# Designing an antibody against DnaJ homolog subfamily B member 9

The target is DnaJ homolog subfamily B member 9, from Euteleosteomorpha, possibly a single domain of it: MGKDYYNVLGIQKGATEDEIKKAYRKQALRYHPDKNKSPKAEDKFKEIAEAYDVLSDPKKKDVYDRFGEEGTCSVDQTQHVVIKSDE

The starting antibody Fv, with each chain numbered sequentially: VH: QVQLVESGGGVVQPGRSLRLSCAASGFTFSKKDMHWVRQAPGKGLEWVAIIGSDGGNKYYADSVKGRFTISRDNSKNTLHLQMNSLRAEDTAIYYCARDRRLPGMPLIDFVMDVWGQGTTVTVSS VL: QSVLTQPPSVSEAPRQRVTISCSGSSSIMRSADINWYQQFPGKAPKLLIYYHDERASGVSDRFSGSKSGTSASLAISGLQSEDEAYYYCAASKTRIPDVVFGGGTKLTVL

This is the structural model for those sequences.
Amino acid sequence: MGKDYYNVLGIQKGATEDEIKKAYRKQALRYHPDKNKSPKAEDKFKEIAEAYDVLSDPKKKDVYDRFGEEGTCSVDQTQHVVIKSDE
Amino acid sequence: QVQLVESGGGVVQPGRSLRLSCAASGFTFSKKDMHWVRQAPGKGLEWVAIIGSDGGNKYYADSVKGRFTISRDNSKNTLHLQMNSLRAEDTAIYYCARDRRLPGMPLIDFVMDVWGQGTTVTVSS
Amino acid sequence: QSVLTQPPSVSEAPRQRVTISCSGSSSIMRSADINWYQQFPGKAPKLLIYYHDERASGVSDRFSGSKSGTSASLAISGLQSEDEAYYYCAASKTRIPDVVFGGGTKLTVL
């Protein structure tokens, strides 16, 4: 069961870029280590940053949205691009 | 009291170099991203460059890319702008400005909450 | 031909309300944060409003901001002669570390 990045930010799938950004800013301030000394704040802050990193990038967001729709798939199905240095 | 003070402005000929400095006080300088912004005589504001709090993540406006270098010395609480190959179009008041973002926030929400008084650069032949 | 368009000047009588607009393309305005800066002649800019509608510390509640569609607005109520200044909107582009300023608006208090 993967993380639900929309739920982490407290928004619904289909949120606009502006809504995602506002949600991130609100949650990041709530759990920022300088503002929140709770034992869980650091982990929450990292979780929120991860959600935003995925949802704010059109390419990553497209992969994430499709991955959840296709059931369980390994995110390690990245093709390694090997650039040979011909010297 | 939070304060930014620029220095190093002057009158120079085209093609020459100048190095601007900005002395910071009243806050933890090493935790803040910093900007340079300029204003040509009678004109509006133009963003020039940003540097990350640790001295990395440097970005420049297209108008200065390749000619200007932003840097900082966190041990002395100073921000710098090395300006090479100066042109008449670079004539402006140069302001340093502090970014509002807390440490670790992404580089997407640039809000300049503290500004210096500016230092004047005149490039004339 | 600034990326952000502001009227070059606005005028209004003391104690009245004035609105300064800031508009741009939908690709910028859809996701950009809009900030407002005040600049008196010969002085450095000062942050007034950030994130469209948040007042900076120490800024009077006579200043307010909003964003709708492809436009943002700075409103100043209860105009005072001390409000006479230049006002700049600024936008941060999403995903590119870049700041764009509007051309600025000179406010004259009649």
């Amino acid at each position: 069961m993967g993380k639900d990045y929309y739920n982490v930010l407290g928004i619904q799938k289909g949120a606009t870029e502006d809504e995602i950004k506002k949600a991130y800013r609100k949650q990041a301030l709530r759990y920022h280590p300088d503002k929140n000394k709770s034992p869980k704040a650091e982990d929450k802050f990292k979780e929120i940053a991860e959600a935003y990193d995925v949802l704010s990038d059109p390419k990553k967001k497209d992969v994430y949205d499709r991955f959840g729709e296709e059931g369980t798939c390994s995110v390690d199905q990245t093709q390694h691009v090997v650039i040979k240095s011909d010297e | 009291q939070v304060q930014l003070v620029e220095s190093g402005g002057g009158v120079v000929q085209p093609g020459r170099s100048l190095r601007l400095s900005c002395a910071a006080s009243g806050f933890t300088f090493s935790k803040k991203d910093m900007h340079w912004v300029r204003q040509a005589p009678g004109k509006g504001l133009e963003w020039v460059a940003i540097i990350g709090s640790d001295g990395g993540n440097k970005y420049y406006a297209d108008s200065v890319k390749g000619r200007f270098t932003i840097s900082r010395d966190n041990s002395k609480n100073t921000l710098h702008l090395q300006m090479n190959s100066l042109r008449a179009e670079d004539t402006a008041i140069y302001y340093c400005a502090r970014d509002r973002r807390l440490p670790g926030m992404p580089l997407i929400d640039f809000v300049m909450d503290v500004w210096g008084q500016g230092t004047t650069v005149t490039v004339s032949s | 031909q600034s990326v952000l368009t502001q009227p070059p000047s606005v005028s209004e009588a003391p104690r009245q309300r004035v609105t300064i607009s800031c508009s741009g393309s939908s690709s910028i305005m859809r996701s950009a944060d809009i900030n407002w800066y005040q600049q008196f002649p010969g002085k450095a800019p000062k942050l007034l409003i950030y994130y469209h509608d948040e007042r900076a510390s120490g800024v009077s509640d006579r200043f307010s901001g909003s964003k709708s569609g492809t436009s943002a607005s700075l409103a100043i109520s209860g105009l005072q002669s001390e409000d006479e200044a230049y006002y700049y909107c600024a936008a941060s582009k999403t995903r590119i570390p870049d700041v764009v300023f509007g051309g600025g608006t000179k406010l004259t208090v009649l």

Every structure here is computed and every binding outcome is inferred from those structures, with nothing measured.

## Trial 1

What does heavy P103R/light Y51W do to the starting design? It is predicted to be neutral. The mutations put a positive charge in CDR-H3 and a larger ring in CDR-L2, but the model cannot place the antibody reliably with or without them. The starting sequence remains the working design.

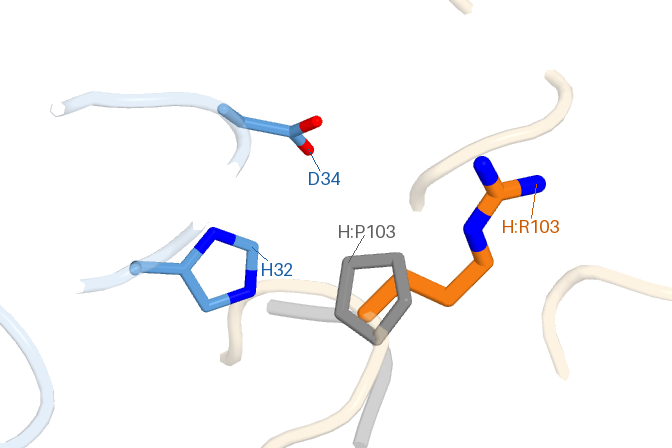
Heavy P103R near target H32 and D34, with the old side chain gray, the new one orange and target residues blue. Here and below, any dashes link polar atoms that lie close in one sampled model; only those that persist from model to model count as bonds in the text.

## Trial 2

How does light A32K/D33N fare? Predicted binding is weaker. Together these mutations make CDR-L1 more positive, adding a lysine and removing an acid. Neither version docks convincingly, so contacts cannot explain the decline. Both mutations are dropped.

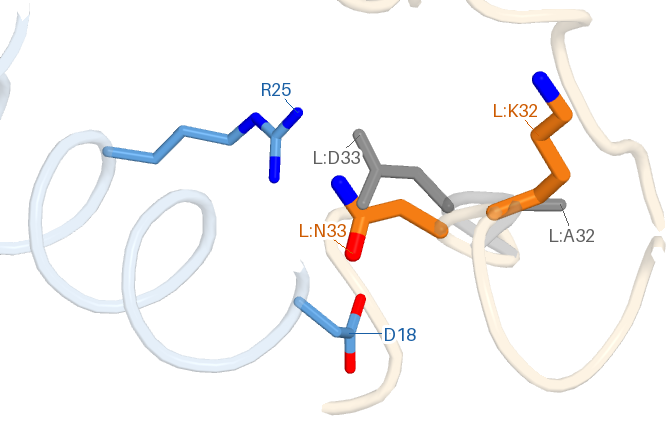
Light A32K/D33N near target D18 and R25, with the old binder laid onto the new pose.

## Trial 3

What happens with heavy L107P/light H52N? Predicted binding is about the same. Proline restricts the CDR-H3 backbone and asparagine replaces a ring in CDR-L2, yet the antibody's placement stays uncertain. The working design is unchanged.

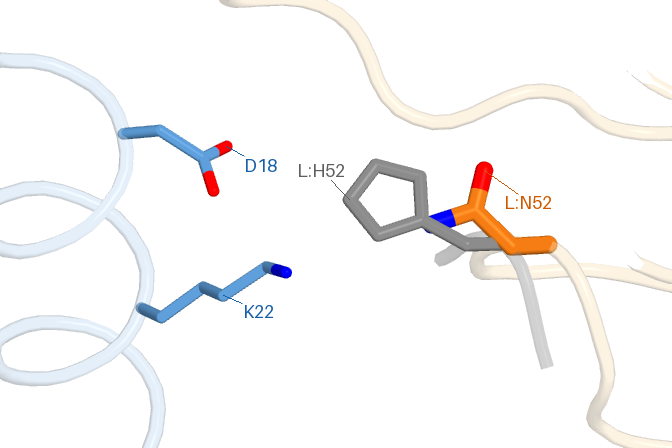
Light H52N near target D18 and K22.

## Trial 4

What is the effect of heavy D109Y/light R95S? The pair is predicted to diminish binding. It removes an acid from CDR-H3 and a base from CDR-L3. With no dependable pose on either side, the cause is unclear, and the pair is set aside.

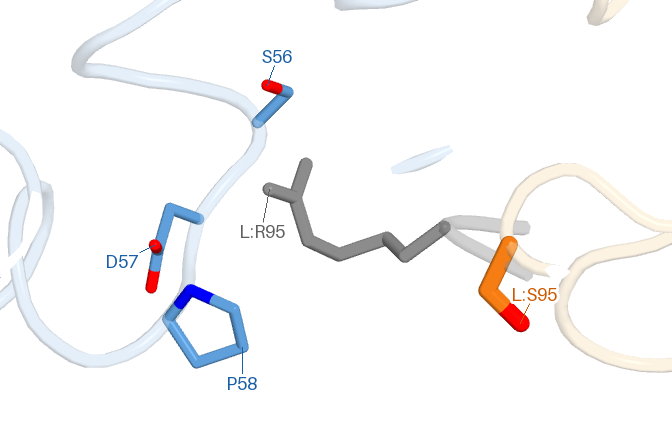
Light R95S near target S56, D57 and P58.

## Trial 5

How does the design respond to heavy P106I/light S31K? It is predicted to bind better, and a credible pose appears for the first time. In CDR-H3, heavy I106 lies against Y24, A49 and Y52 on the target's helices and makes a backbone hydrogen bond to Y24. In CDR-L1, light K31 forms a backbone hydrogen bond with target K21.

Isoleucine suits this aromatic, nonpolar patch and frees the backbone from proline's ring, which may explain the gain, though neither mutation is tested alone. Both enter the working design.

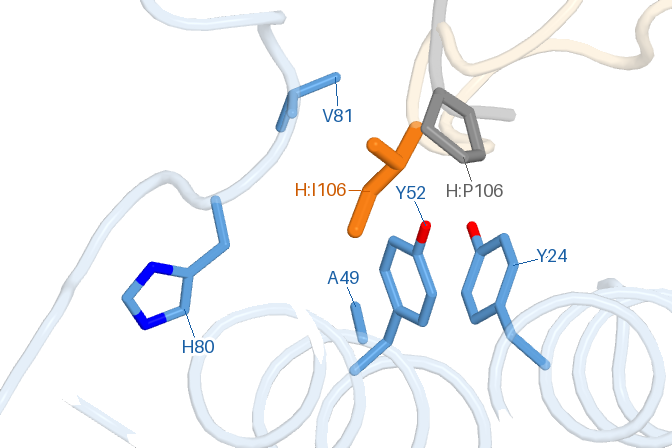
Heavy P106I near target Y24, A49, Y52, H80 and V81.

## Trial 6

What follows from heavy M105F/I106T? Predicted binding is far weaker, and the pose becomes unreliable. In the working design, heavy M105 nestles against target Y24, L29, H32 and F45, while heavy I106 covers the neighboring patch. A rigid ring may fit poorly where flexible methionine lay, and threonine offers less nonpolar surface than isoleucine. Either could be responsible, and neither is kept.

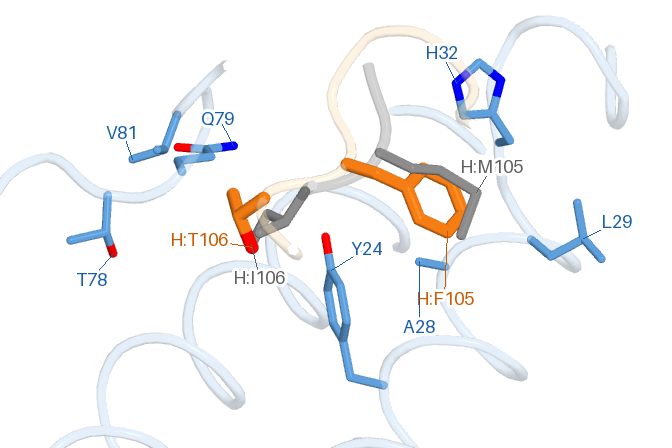
Heavy M105F/I106T near target Y24, A28, L29 and H32.

## Trial 7

What does heavy L107R/light R30K change? It is predicted to boost binding greatly. Heavy 107, in CDR-H3, has no lasting target contact as either leucine or arginine. Light 30, in CDR-L1, gives up a salt bridge with target E17. Meanwhile, target K21 loses its backbone hydrogen bond with light K31 and gains a hydrogen bond with light T94.

These changes do not account for so large a gain, although replacing an apparently exposed leucine with a charged residue could favor the loop's binding shape. Both mutations join the working design.

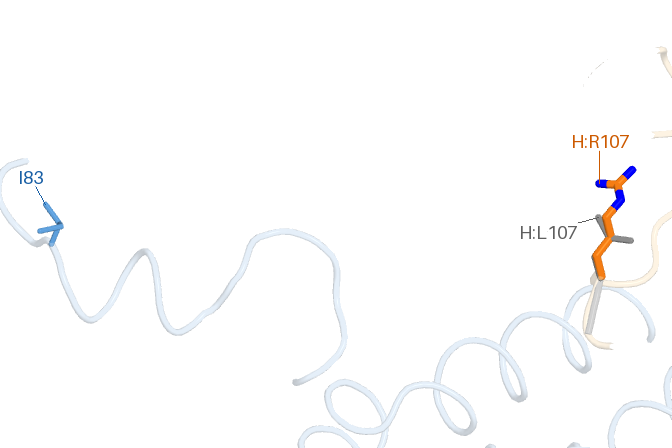
Heavy L107R near target I83.

## Trial 8

How does heavy I108F/light Y51M compare? The variant is less likely to bind, by the model. Heavy I108 in CDR-H3 rests on target K21, Y24, R25 and Y52, and phenylalanine keeps all of these but R25. Light Y51 lies against target R25, while methionine also reaches K21 and K22.

The pose shifts, and the salt bridges from heavy D109 and light D33 to target R25 break, as does that from light K31 to target E17. Heavy R100 also comes close to the like charge of target R25. These costs seem to outweigh new contacts, including a bridge from heavy K31 to target D34. The pair is dropped.

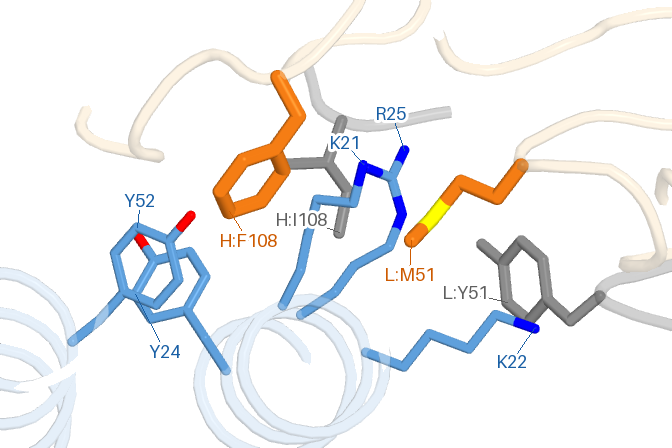
Heavy I108F/light Y51M near target K21, K22, Y24, R25 and Y52.

## Trial 9

What comes of heavy I108L/light T94A? Predicted binding hardly changes. Leucine touches the same target residues as isoleucine, as suits a side chain of equal size. In CDR-L3, alanine loses the hydrogen bond from light T94 to target K21, and as the pose shifts, light R95 loses its bond to target S56. Those bonds therefore look dispensable here. The working design stays.

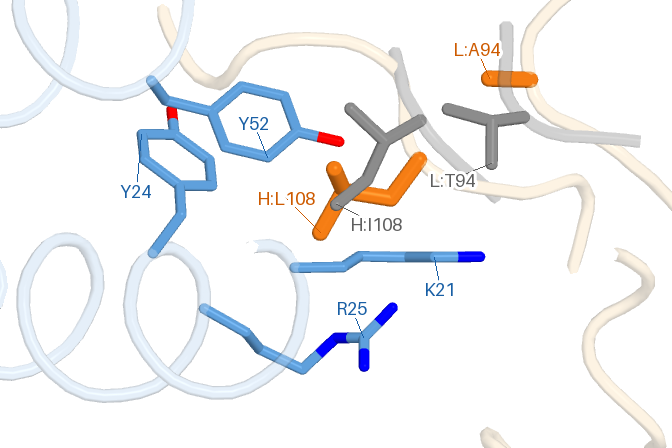
Heavy I108L/light T94A near target K21, Y24, R25 and Y52.

## Trial 10

What is the result of heavy I106G/light Y51E? The design is predicted to bind far worse and no longer settles into a clear pose. Glycine removes the side chain that covered target Y24, A49 and Y52, and loosens the loop. Glutamate could in principle pair with target R25, but it removes the ring that lay against that residue. The pairing leaves the cause open, and both are discarded.

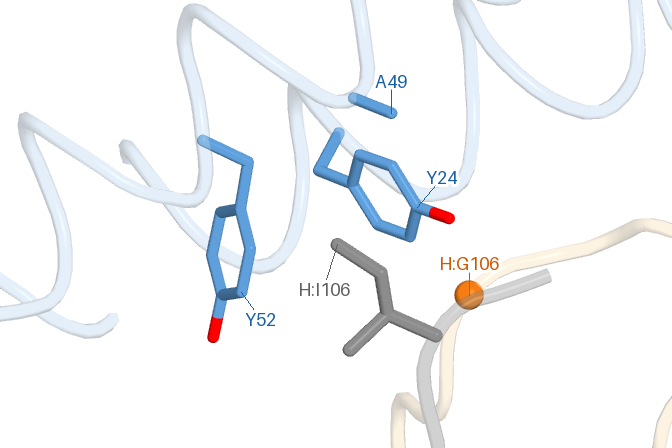
Heavy I106G near target Y24, A49 and Y52, with the variant laid onto the earlier design's pose.

## Trial 11

How does heavy M105A/D109Y turn out? It is predicted to be strongly deleterious, and the antibody's position becomes uncertain. Alanine is too short to replace methionine against target Y24, L29, H32 and F45, and tyrosine cannot reproduce the salt bridge from heavy D109 to target R25. Losing nonpolar packing and a charge pair together plausibly unseats CDR-H3. Neither mutation is carried forward.

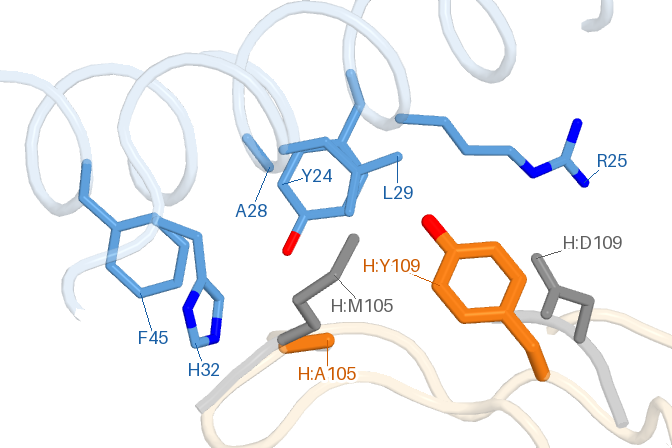
Heavy M105A/D109Y near target Y24, R25, L29, H32 and F45, with the variant laid onto the earlier design's pose.

## Trial 12

What does heavy P103L/light R95N bring? The pair is predicted to be neutral. Heavy 103 keeps its backbone hydrogen bond to H32 in a target loop, so that bond does not require proline. Light 95 loses its salt bridge with target D53 and its hydrogen bond to S56, while heavy K31 in CDR-H1 gains a bridge to target D34. These changes may offset each other, or each may matter little. The working design is retained.

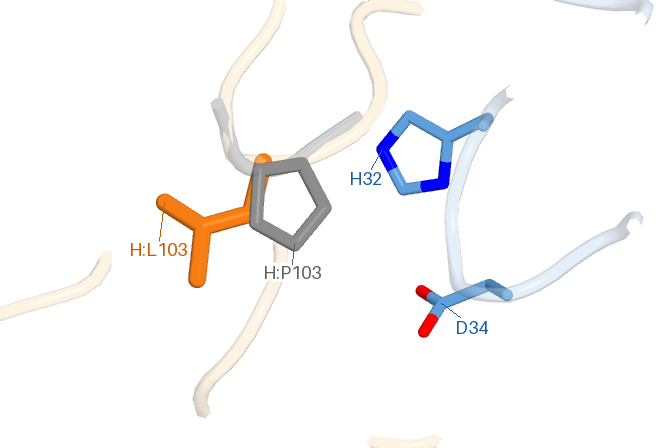
Heavy P103L near target H32 and D34.

## Trial 13

How does the model judge heavy G104L/D109E? Predicted binding is much weaker, with no trustworthy pose. Heavy G104 only grazes target F45, but leucine may crowd that spot or disallow a turn that glycine permits. Glutamate keeps the charge of heavy D109, although its extra length could misalign the bridge to target R25. The two effects cannot be separated, and the pair is rejected.

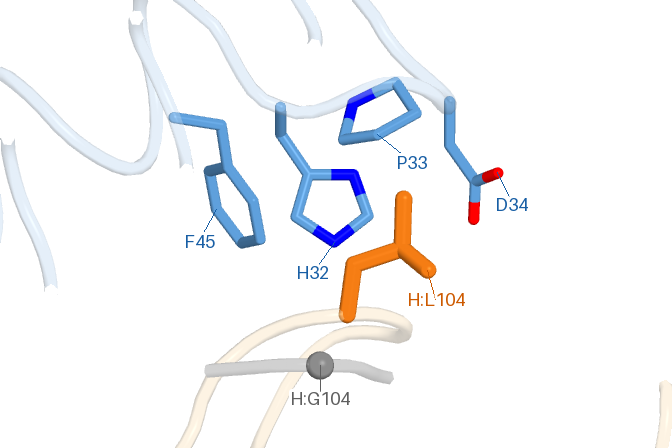
Heavy G104L near target H32, P33, D34 and F45, with the variant laid onto the earlier design's pose.

## Trial 14

What happens with heavy M105L/I108Q? The variant is far less likely to bind, by the model. Leucine at heavy 105 keeps target Y24 and F45 and picks up A28, but loses L29 and H32. Glutamine at heavy 108 makes no stable contact where isoleucine lay against the target's helices.

In the shifted pose, heavy I106 leaves target A49, and light K31 and T94 lose their bonds to target E17 and K21. New contacts, including a bridge from heavy R107 to target D53, apparently cannot make up for the disrupted packing. The working design stands.

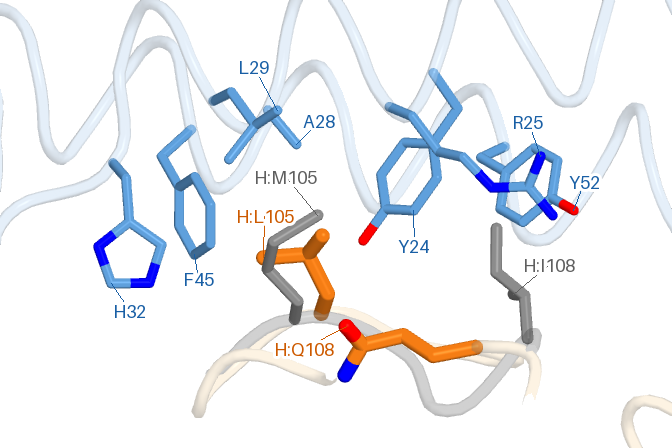
Heavy M105L/I108Q near target Y24, R25, A28, L29, H32, F45 and Y52.

## Trial 15

What is the effect of heavy L102F/D109Y? It is predicted to diminish binding sharply. In CDR-H3, heavy 102 moves from target H32 to L29 and K35. Tyrosine at heavy 109 lies along target K21 and R25 and hydrogen-bonds to the K21 backbone, but the salt bridge is gone.

The pose shifts, and light E54 replaces light D33 as a partner of target R25. Packing seems a poor substitute for the original charge pairs, though the phenylalanine may also contribute. Both mutations are dropped.

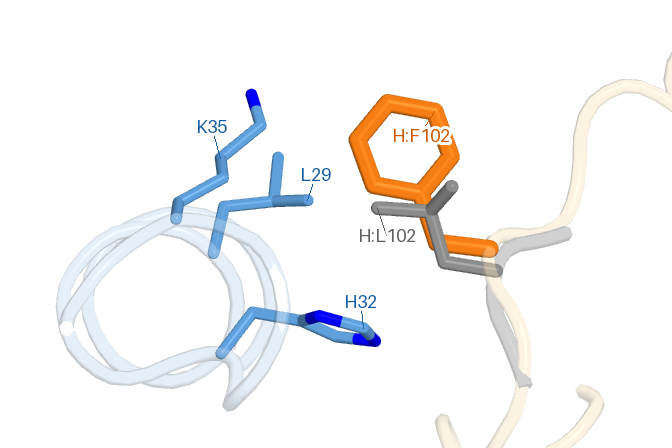
Heavy L102F near target L29, H32 and K35.

## Trial 16

How does heavy I108V/light D33E fare? The design is predicted to bind worse. Valine touches the same target residues as isoleucine. The longer acid at light 33 keeps its salt bridge with target K21 but loses R25, and heavy D109 loses R25 too. Heavy M105 also leaves target Y24, and light R95 leaves S56. Even conservative mutations can apparently upset the charge pairing around R25, and these are not kept.

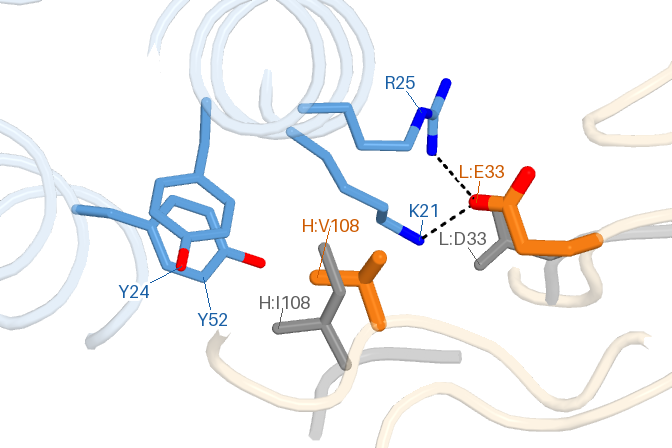
Heavy I108V/light D33E near target K21, Y24, R25 and Y52.

## Trial 17

What comes of heavy P103L/I108T? Predicted binding is stronger. Heavy L103 retains the backbone hydrogen bond to target H32. Heavy T108 still rests on target K21, Y24 and Y52, and trades packing against R25 for hydrogen bonds to it, including a backbone bond. Heavy K31 gains the bridge to target D34, while heavy M105 loses contact with Y24.

Threonine is branched like isoleucine but carries a hydroxyl, which suits a site that is both aromatic and charged. P103L was part of a neutral pair in trial 12, which points toward threonine without isolating it. Both mutations enter the working design.

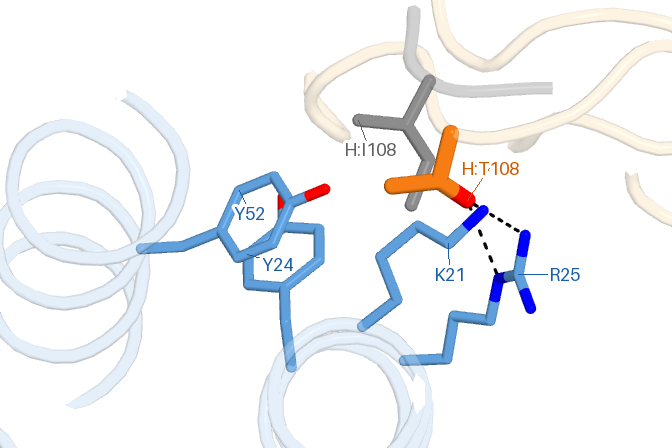
Heavy I108T near target K21, Y24, R25 and Y52.

## What this target wants from a binder

The best design overall carries heavy P103L/P106I/L107R/I108T and light R30K/S31K. It has a confidently modelled interface and is predicted to bind far better than the start.

Its sequence is: VH: QVQLVESGGGVVQPGRSLRLSCAASGFTFSKKDMHWVRQAPGKGLEWVAIIGSDGGNKYYADSVKGRFTISRDNSKNTLHLQMNSLRAEDTAIYYCARDRRLLGMIRTDFVMDVWGQGTTVTVSS VL: QSVLTQPPSVSEAPRQRVTISCSGSSSIMKKADINWYQQFPGKAPKLLIYYHDERASGVSDRFSGSKSGTSASLAISGLQSEDEAYYYCAASKTRIPDVVFGGGTKLTVL

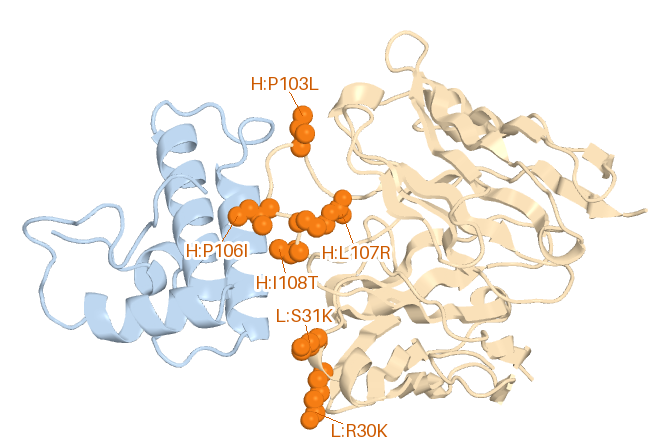
The whole final complex, with the target pale blue, the binder pale orange and side chains that differ from the start as orange spheres.

The predictions favor a CDR-H3 that lays nonpolar side chains across the target's helices: flexible methionine at heavy 105 against H32 and F45, and isoleucine at heavy 106 against Y24, A49 and Y52. At heavy 108 they favor threonine, which can both pack and hydrogen-bond to target R25, with isoleucine or leucine also workable. Heavy L102 and the backbone of heavy 103 hold target H32, and heavy K31 pairs with D34.

The target's basic residues appear to want short acids: heavy D109 for R25, light D33 for K21 and R25, and light D53 for K22. Light Y51 adds a ring against target R25, and light H52 hydrogen-bonds to D18. The contacts of light T94 and R95 seem less important.

The predictions argue against replacing heavy M105, shrinking heavy I106, adding bulk at heavy 102 or 104, putting phenylalanine or glutamine at heavy 108, and lengthening or removing the aspartates that pair with target R25. All of these mutations come in pairs, so their individual effects remain inferences.